Biochemist: The target is the bacterial molybdopterin synthase catalytic subunit: MKKNICVEILETELSLEKAYAFVRDPAHGAVDIFVGTVRNNHLGKEVTGLSYDVHPTLAHQAAQVICEEAIHQWPEAKIYFAHYKGEQKISEMSVVIAVSCAHREEAFAACRYIIEEIKRRMPIWKNEHYQDEKSAWLSGSSLVKDQSEKTRERKSAYC

The starting minibinder is: QEPVYRRLWATEDPEAKAAFEEAMQHLGRYGLDEDFVRRKLGKHLSDDELDQFIEELRNQNAV

Modelled complex:
């Protein structure tokens, strides 16, 4: 029996080909793929990159639960989910969600459900890197610096 | 200072580690429940650290 869910937390470049290959199915006429990427700005500041702090086991468990909920709602869906862990550059893919269903309405609905629940429930923290003079603090980062970046990252979570 | 989630993640205190993992499993299963987080981690974190950790959990990871 074929597996209907694949969840990956990866330190290597995410693959759209792998996502599509997993979800393709002769009985499914629709594939919806969501790709999240690293943007070059947030709230008027230039973002030069970011890192994702991802607990691999806990994040994998949460993503698995969410994908299983989607299969419960759309029983014939096939779902691929991958999230990147670590340092990324502008425009690199941070998340890929692929869903295949017999028809497009279900594919859109399941994909939307998954991304919205991931944003609420996954233990993933995004640390954005900004263009400024304080980048020279790399060797001596402090709680005060982290709190400033965390405040900005909290705002960035509202993409 | 270092984010609270990283300190909990790296802790060698077995009770705090178990509480962190339980709180994160609950988050993954049910979404953020601030009362549950405060109850589970209240004896391992100061009130200020709890407030900070809950804020870290509210931080949506943009895709």
């Amino acid at each position: 029996m074929k597996k209907n869910i694949c969840v990956e937390i990866l330190e290597t470049e995410l693959s759209l080909e792998k996502a599509y290959a997993f979800v393709r199915d002769p009985a499914h006429g629709a594939v919806d793929i969501f790709v999240g990427t690293v943007r070059n700005n947030h709230l008027g500041k230039e973002v030069t990159g970011l890192s994702y702090d991802v607990h691999p086991t806990l994040a994998h468990q949460a993503a698995q639960v969410i994908c299983e909920e989607a299969i419960h709602q759309w029983p014939e869906a096939k779902i691929y989910f991958a999230h990147y862990k670590g340092e990324q550059k502008i425009s690199e893919m941070s998340v890929v969600i692929a869903v295949s269903c017999a028809h497009r309405e279900e594919a859109f609905a399941a994909c939307r459900y998954i991304i919205e629940e991931i944003k609420r429930r996954m233990p993933i923290w995004k640390n954005e890197h900004y263009q400024d003079e304080k980048s020279a603090w790399l060797s001596g980062s402090s709680l005060v610096k982290d709190q400033s970046e965390k405040t900005r990252e909290r705002k960035s979570a509202y993409c | 200072q270092e984010p609270v989630y990283r300190r909990l993640w790296a802790t060698e205190d077995p009770e705090a580690k178990a509480a962190f993992e339980e709180a994160m499993q609950h988050l993954g299963r049910y979404g953020l429940d601030e009362d549950f987080v405060r109850r589970k981690l209240g004896k391992h974190l100061s009130d200020d650290e709890l407030d900070q950790f809950i804020e870290e959990l509210r931080n949506q990871n943009a895709v």

Structural biologist: All structures and binding outcomes here are computational estimates, with nothing measured.

Biochemist: What happens with Y5F and G28D in the binder?

Structural biologist: A large predicted loss. Binder Y5 originally hydrogen-bonds to target D53 and rests against W125, while the binder's G28 backbone bonds to target R121. Phenylalanine lacks the hydroxyl, and aspartate adds bulk and charge. The mutant cannot be placed reliably, and neither mutation can be singled out. The starting design remains our reference for comparison.

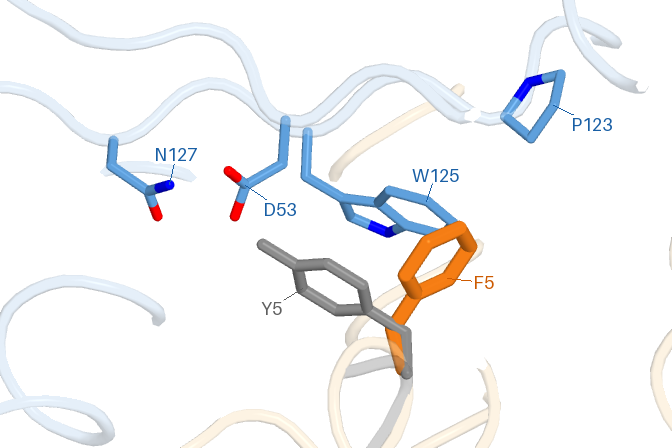
Y5F laid onto the earlier design's pose near target D53 and W125, with the old side chain gray, the new one orange and target residues blue. Here and below, any dashes link polar atoms that lie close in one sampled model; the description keeps to bonds found in a majority of the models.

Biochemist: What about W9M?

Structural biologist: Predicted binding is essentially unchanged, so the reference stays. In the first helix, tryptophan lies against target D53, V54 and H55. Methionine keeps only H55, while binder V63 picks up target K119. The large ring seems dispensable.

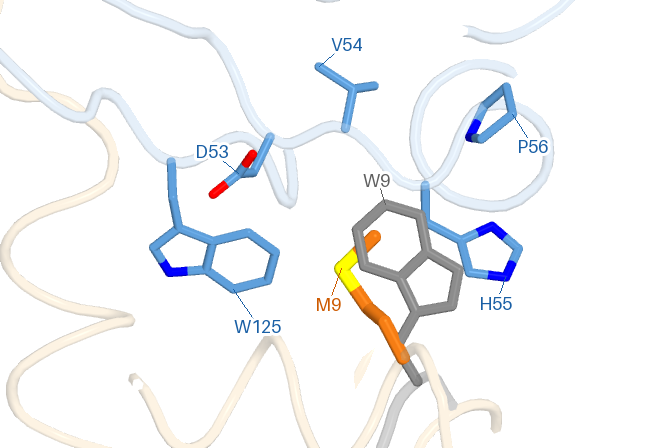
W9M beside target D53, V54 and H55.

Biochemist: And Q60R, in the binder's tail?

Structural biologist: The modelled interface improves, making this the reference. Glutamine hydrogen-bonds to the target backbone at R120. Arginine reaches the backbone of both R120 and M122 and leans on W125. The binder also shifts, bringing its L27 against target P123 and its A62 against target I124. A longer side chain with several hydrogen-bond donors probably suits these backbone carbonyls.

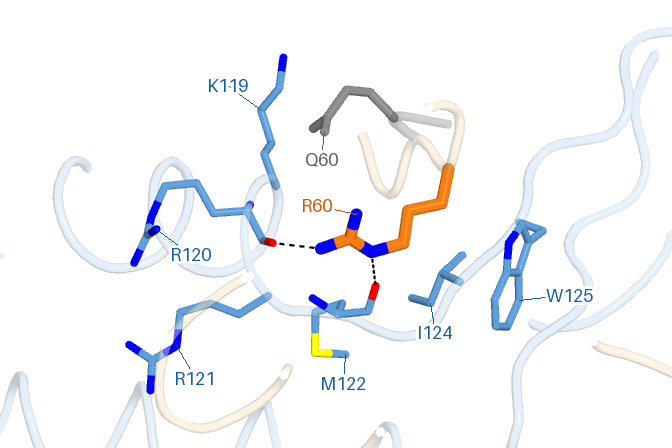
Q60R near target R120, M122 and W125, with the old binder laid onto the new pose.

Biochemist: How do F20S and G28Q fare?

Structural biologist: The calculation strongly disfavors this second-helix pair. F20 grazes target H55 and L58, whereas serine makes no lasting contact. Q28 keeps the backbone bond to target R121, bonds to the L58 backbone and touches target A62. Despite some new contacts elsewhere, binder R29 loses its backbone bond to R121, and binder L27 leaves target P123. Either mutation could be responsible.

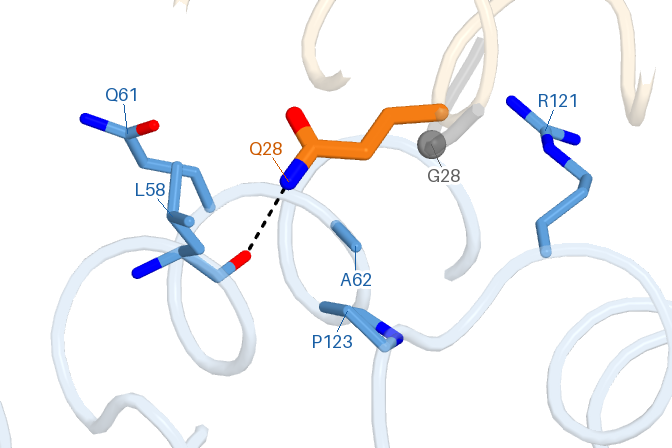
G28Q among target L58, A62 and R121.

Biochemist: What about W9M together with T11V?

Structural biologist: A predicted gain, and both enter the reference. M9 trades target D53 and V54 for W125 while keeping H55. Binder L57 also meets W125, and binder R60 adds contact with target I124 and a backbone-to-backbone bond with K126. Loop position 11 has no persistent target contact before or after. W9M alone was neutral, but that was before Q60R, so the credit cannot be assigned.

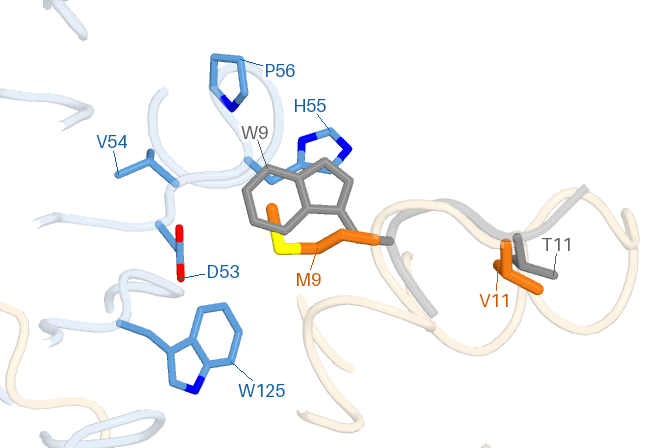
W9M and T11V, with target D53, V54, H55 and W125.

Biochemist: What does A18R do?

Structural biologist: The prediction hardly moves, and the mutation is left out. Neither side chain at this second-helix position engages the target steadily, which may explain the indifference, although binder V63 loses touch with target I115.

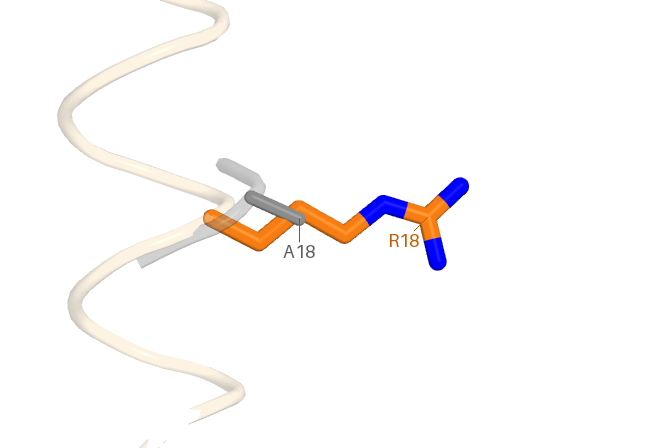
A18R, with no target residue close enough to draw.

Biochemist: And E21W with G28E?

Structural biologist: The modelled interface deteriorates sharply. E21 only brushes target L58, while tryptophan covers H55, T57 and L58. E28 contacts target L58, A62 and P123 and hydrogen-bonds to Q61. But hydrogen bonds from binder Y5 to target N127 and from binder R29 to target R121 disappear. The added bulk may unsettle the existing fit, though the two effects cannot be separated.

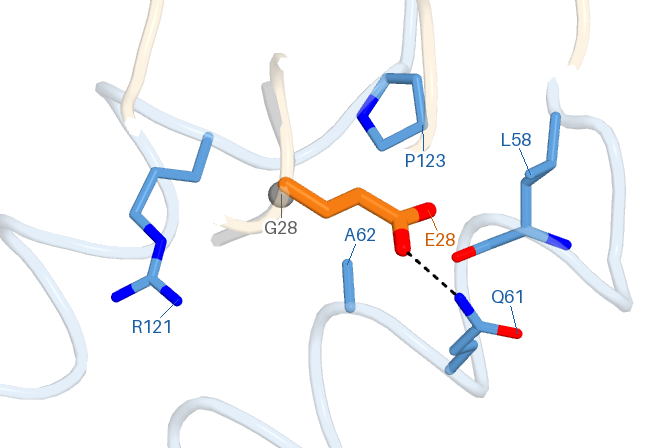
G28E near target L58, Q61, A62 and P123.

Biochemist: How does Y5S compare?

Structural biologist: It is predicted to diminish binding. Serine still touches target W125 but loses tyrosine's hydrogen bonds to D53 and N127. Its hydroxyl presumably cannot reach that far from the first helix, and new W125 contacts from binder M24 and F53 do not compensate.

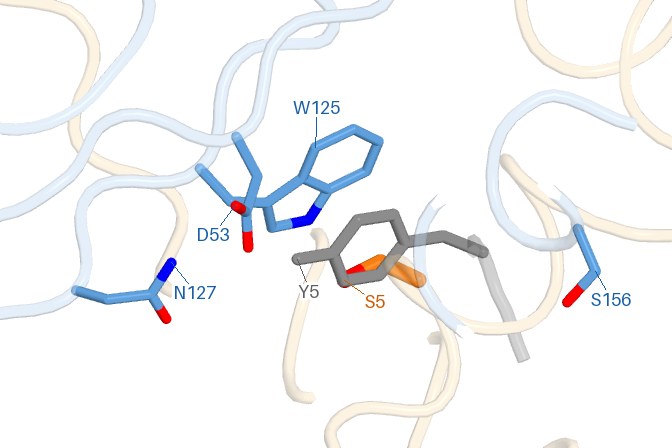
Y5S beside target D53, W125 and N127.

Biochemist: What about F53E, in the binder's fourth helix?

Structural biologist: A large predicted loss. Both side chains merely skim target W125, so direct contact explains little. Elsewhere, backbone bonds from binder E56 to W125 and from binder R60 to target K126 vanish. Phenylalanine may support the binder's own fold, positioning this helix and the tail in a way charged glutamate cannot.

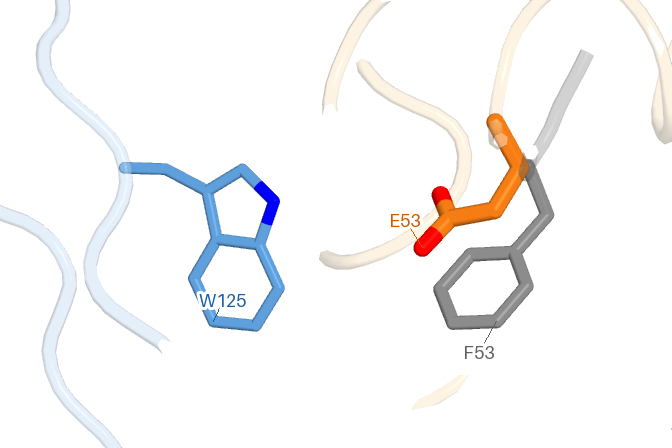
F53E beside target W125.

Biochemist: And E56K, in the same helix?

Structural biologist: The calculation has no real preference, so the reference keeps E56. Both residues hydrogen-bond to target W125 through their backbone, which probably explains why reversing the charge is tolerated.

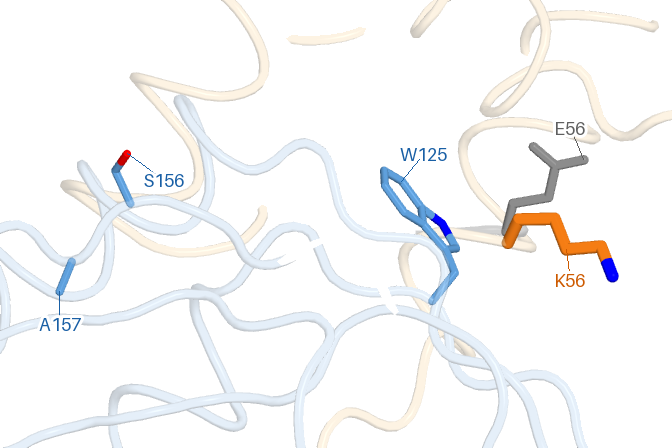
E56K near target W125, S156 and A157.

Biochemist: What happens with A62P in the binder?

Structural biologist: It is predicted to boost binding and joins the reference. Proline retains alanine's backbone bond to target H83 and its contact with I124, and also nestles against K119 and M122. The ring offers more nonpolar surface and may hold the tail in a suitable shape.

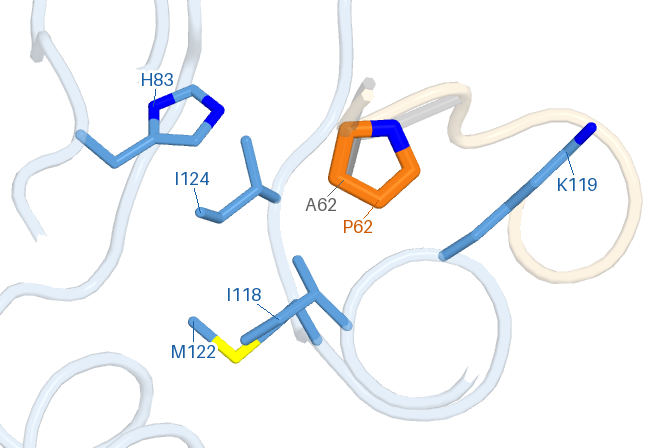
A62P among target H83, K119, M122 and I124.

Biochemist: What happens with R60P?

Structural biologist: It is heavily disfavored by the calculation. Arginine's bonds to the target backbone at R120, M122 and K126 go, along with its packing on I124 and W125, leaving only a glancing contact with K119. The binder shifts, and its P62 loses target H83, M122 and I124. Proline has neither side-chain donors nor a backbone NH, so it probably cannot sustain this network.

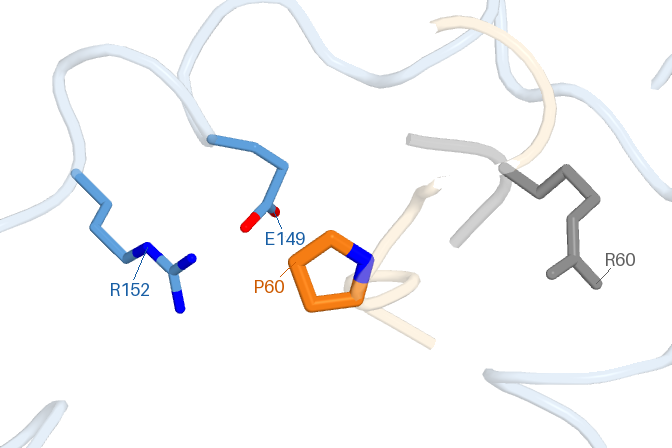
R60P with target E149 and R152, the old binder laid onto the new pose.

Biochemist: How about L57V?

Structural biologist: Predicted binding stays about level, and leucine is retained. The shorter valine largely withdraws from target W125, while binder M24 moves into contact with it. This fourth-helix contact appears to be a minor one. Binder R29 also loses its bond to target R121 without evident cost.

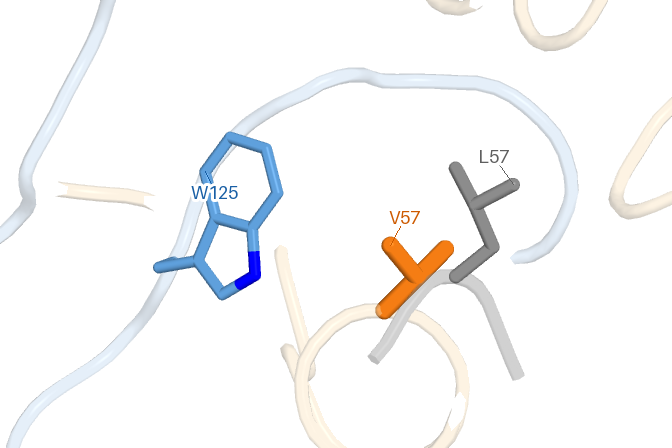
L57V beside target W125.

Biochemist: And R6T with L27D?

Structural biologist: The modelled interface deteriorates greatly. Threonine gives up R6's salt bridge to target D53 and finds no stable partner. L27 lies against target R121 and P123, whereas aspartate scarcely reaches R121 despite its opposite charge. Losing either the ion pair or the nonpolar packing could account for the result.

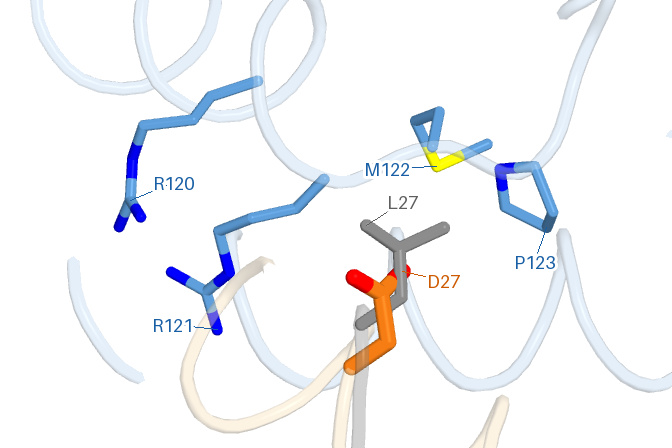
L27D near target R121 and P123.

Biochemist: What does G28R do?

Structural biologist: It brings a predicted loss. Arginine keeps the backbone bond to target R121, adds a hydrogen bond to Q61 and touches target A62 and V65. Yet binder Y5, M24 and R29 lose their respective links to target N127, P123 and R121. Glycine may allow a close approach that a long side chain disturbs.

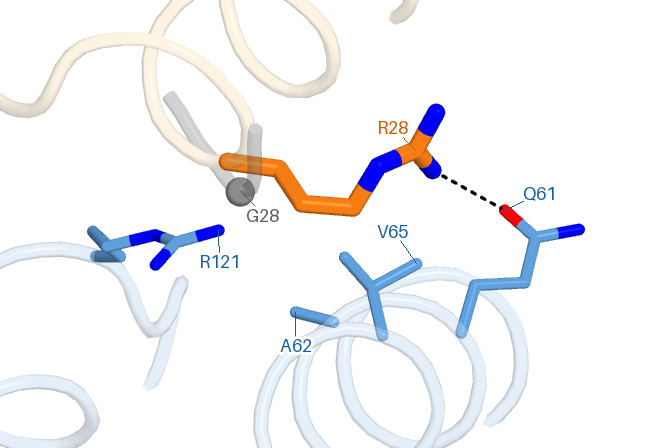
G28R among target Q61, A62, V65 and R121.

Biochemist: How do R6Y and G28E fare?

Structural biologist: The pair is strongly disfavored by the calculation. No dependable bound arrangement emerges, so the new contacts are unknown. Tyrosine lacks the charge for a salt bridge to target D53, and glutamate replaces the glycine beside target R121. Either could contribute.

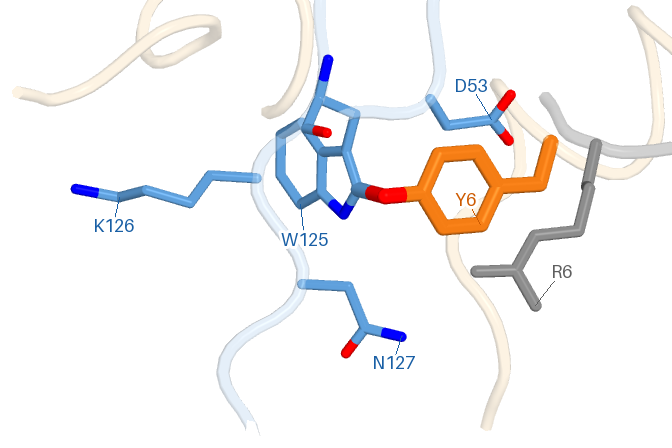
R6Y with target D53, W125, K126 and N127.

Biochemist: What about L27Q?

Structural biologist: It is predicted to diminish binding. Glutamine still lies along target R121 and adds a hydrogen bond to its backbone, but both this position and binder M24 lose target P123. Covering that nonpolar ring seems more valuable than the extra polar bond.

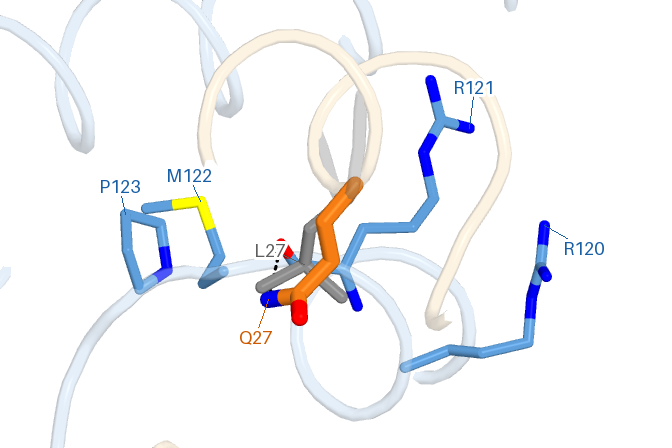
L27Q beside target R121 and P123.

Biochemist: Which design comes out best overall?

Structural biologist: The one carrying W9M, T11V, Q60R and A62P, a large predicted gain over the start with a confidently modelled interface: QEPVYRRLMAVEDPEAKAAFEEAMQHLGRYGLDEDFVRRKLGKHLSDDELDQFIEELRNRNPV

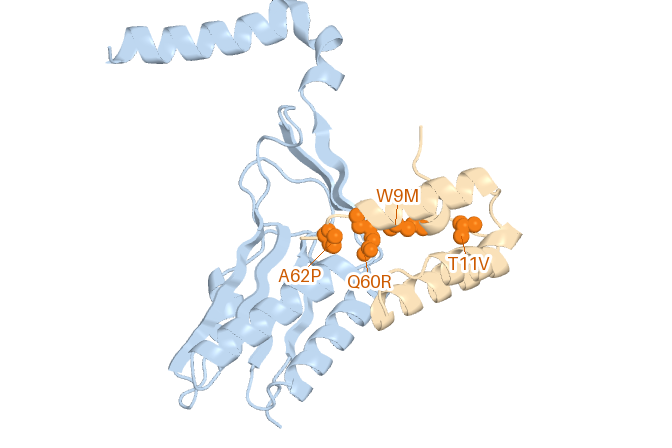
The final complex, with the target pale blue, the binder pale orange and side chains that differ from the start as orange spheres.

Biochemist: So what does this target want from a binder?

Structural biologist: The predictions favor a tail fitted closely to the target, with arginine at binder position 60 bonding to the backbone of target R120 and M122, and proline at 62 against target K119, M122 and I124. In the first helix, they favor tyrosine at 5, long enough to reach target D53 and N127. Binder R6 pairs with D53, though its value is never isolated, and methionine suffices at 9 beside target H55 and W125. In the second helix, they favor nonpolar leucine at 27, covering target P123 alongside binder M24, and glycine at 28.

They disfavor serine at binder position 5, polar residues at 27, glutamate in place of F53 and proline at 60, while tolerating the mutations tried at 18, 56 and 57. Every design that replaces G28 brings a predicted loss, even when the new side chain makes contacts of its own.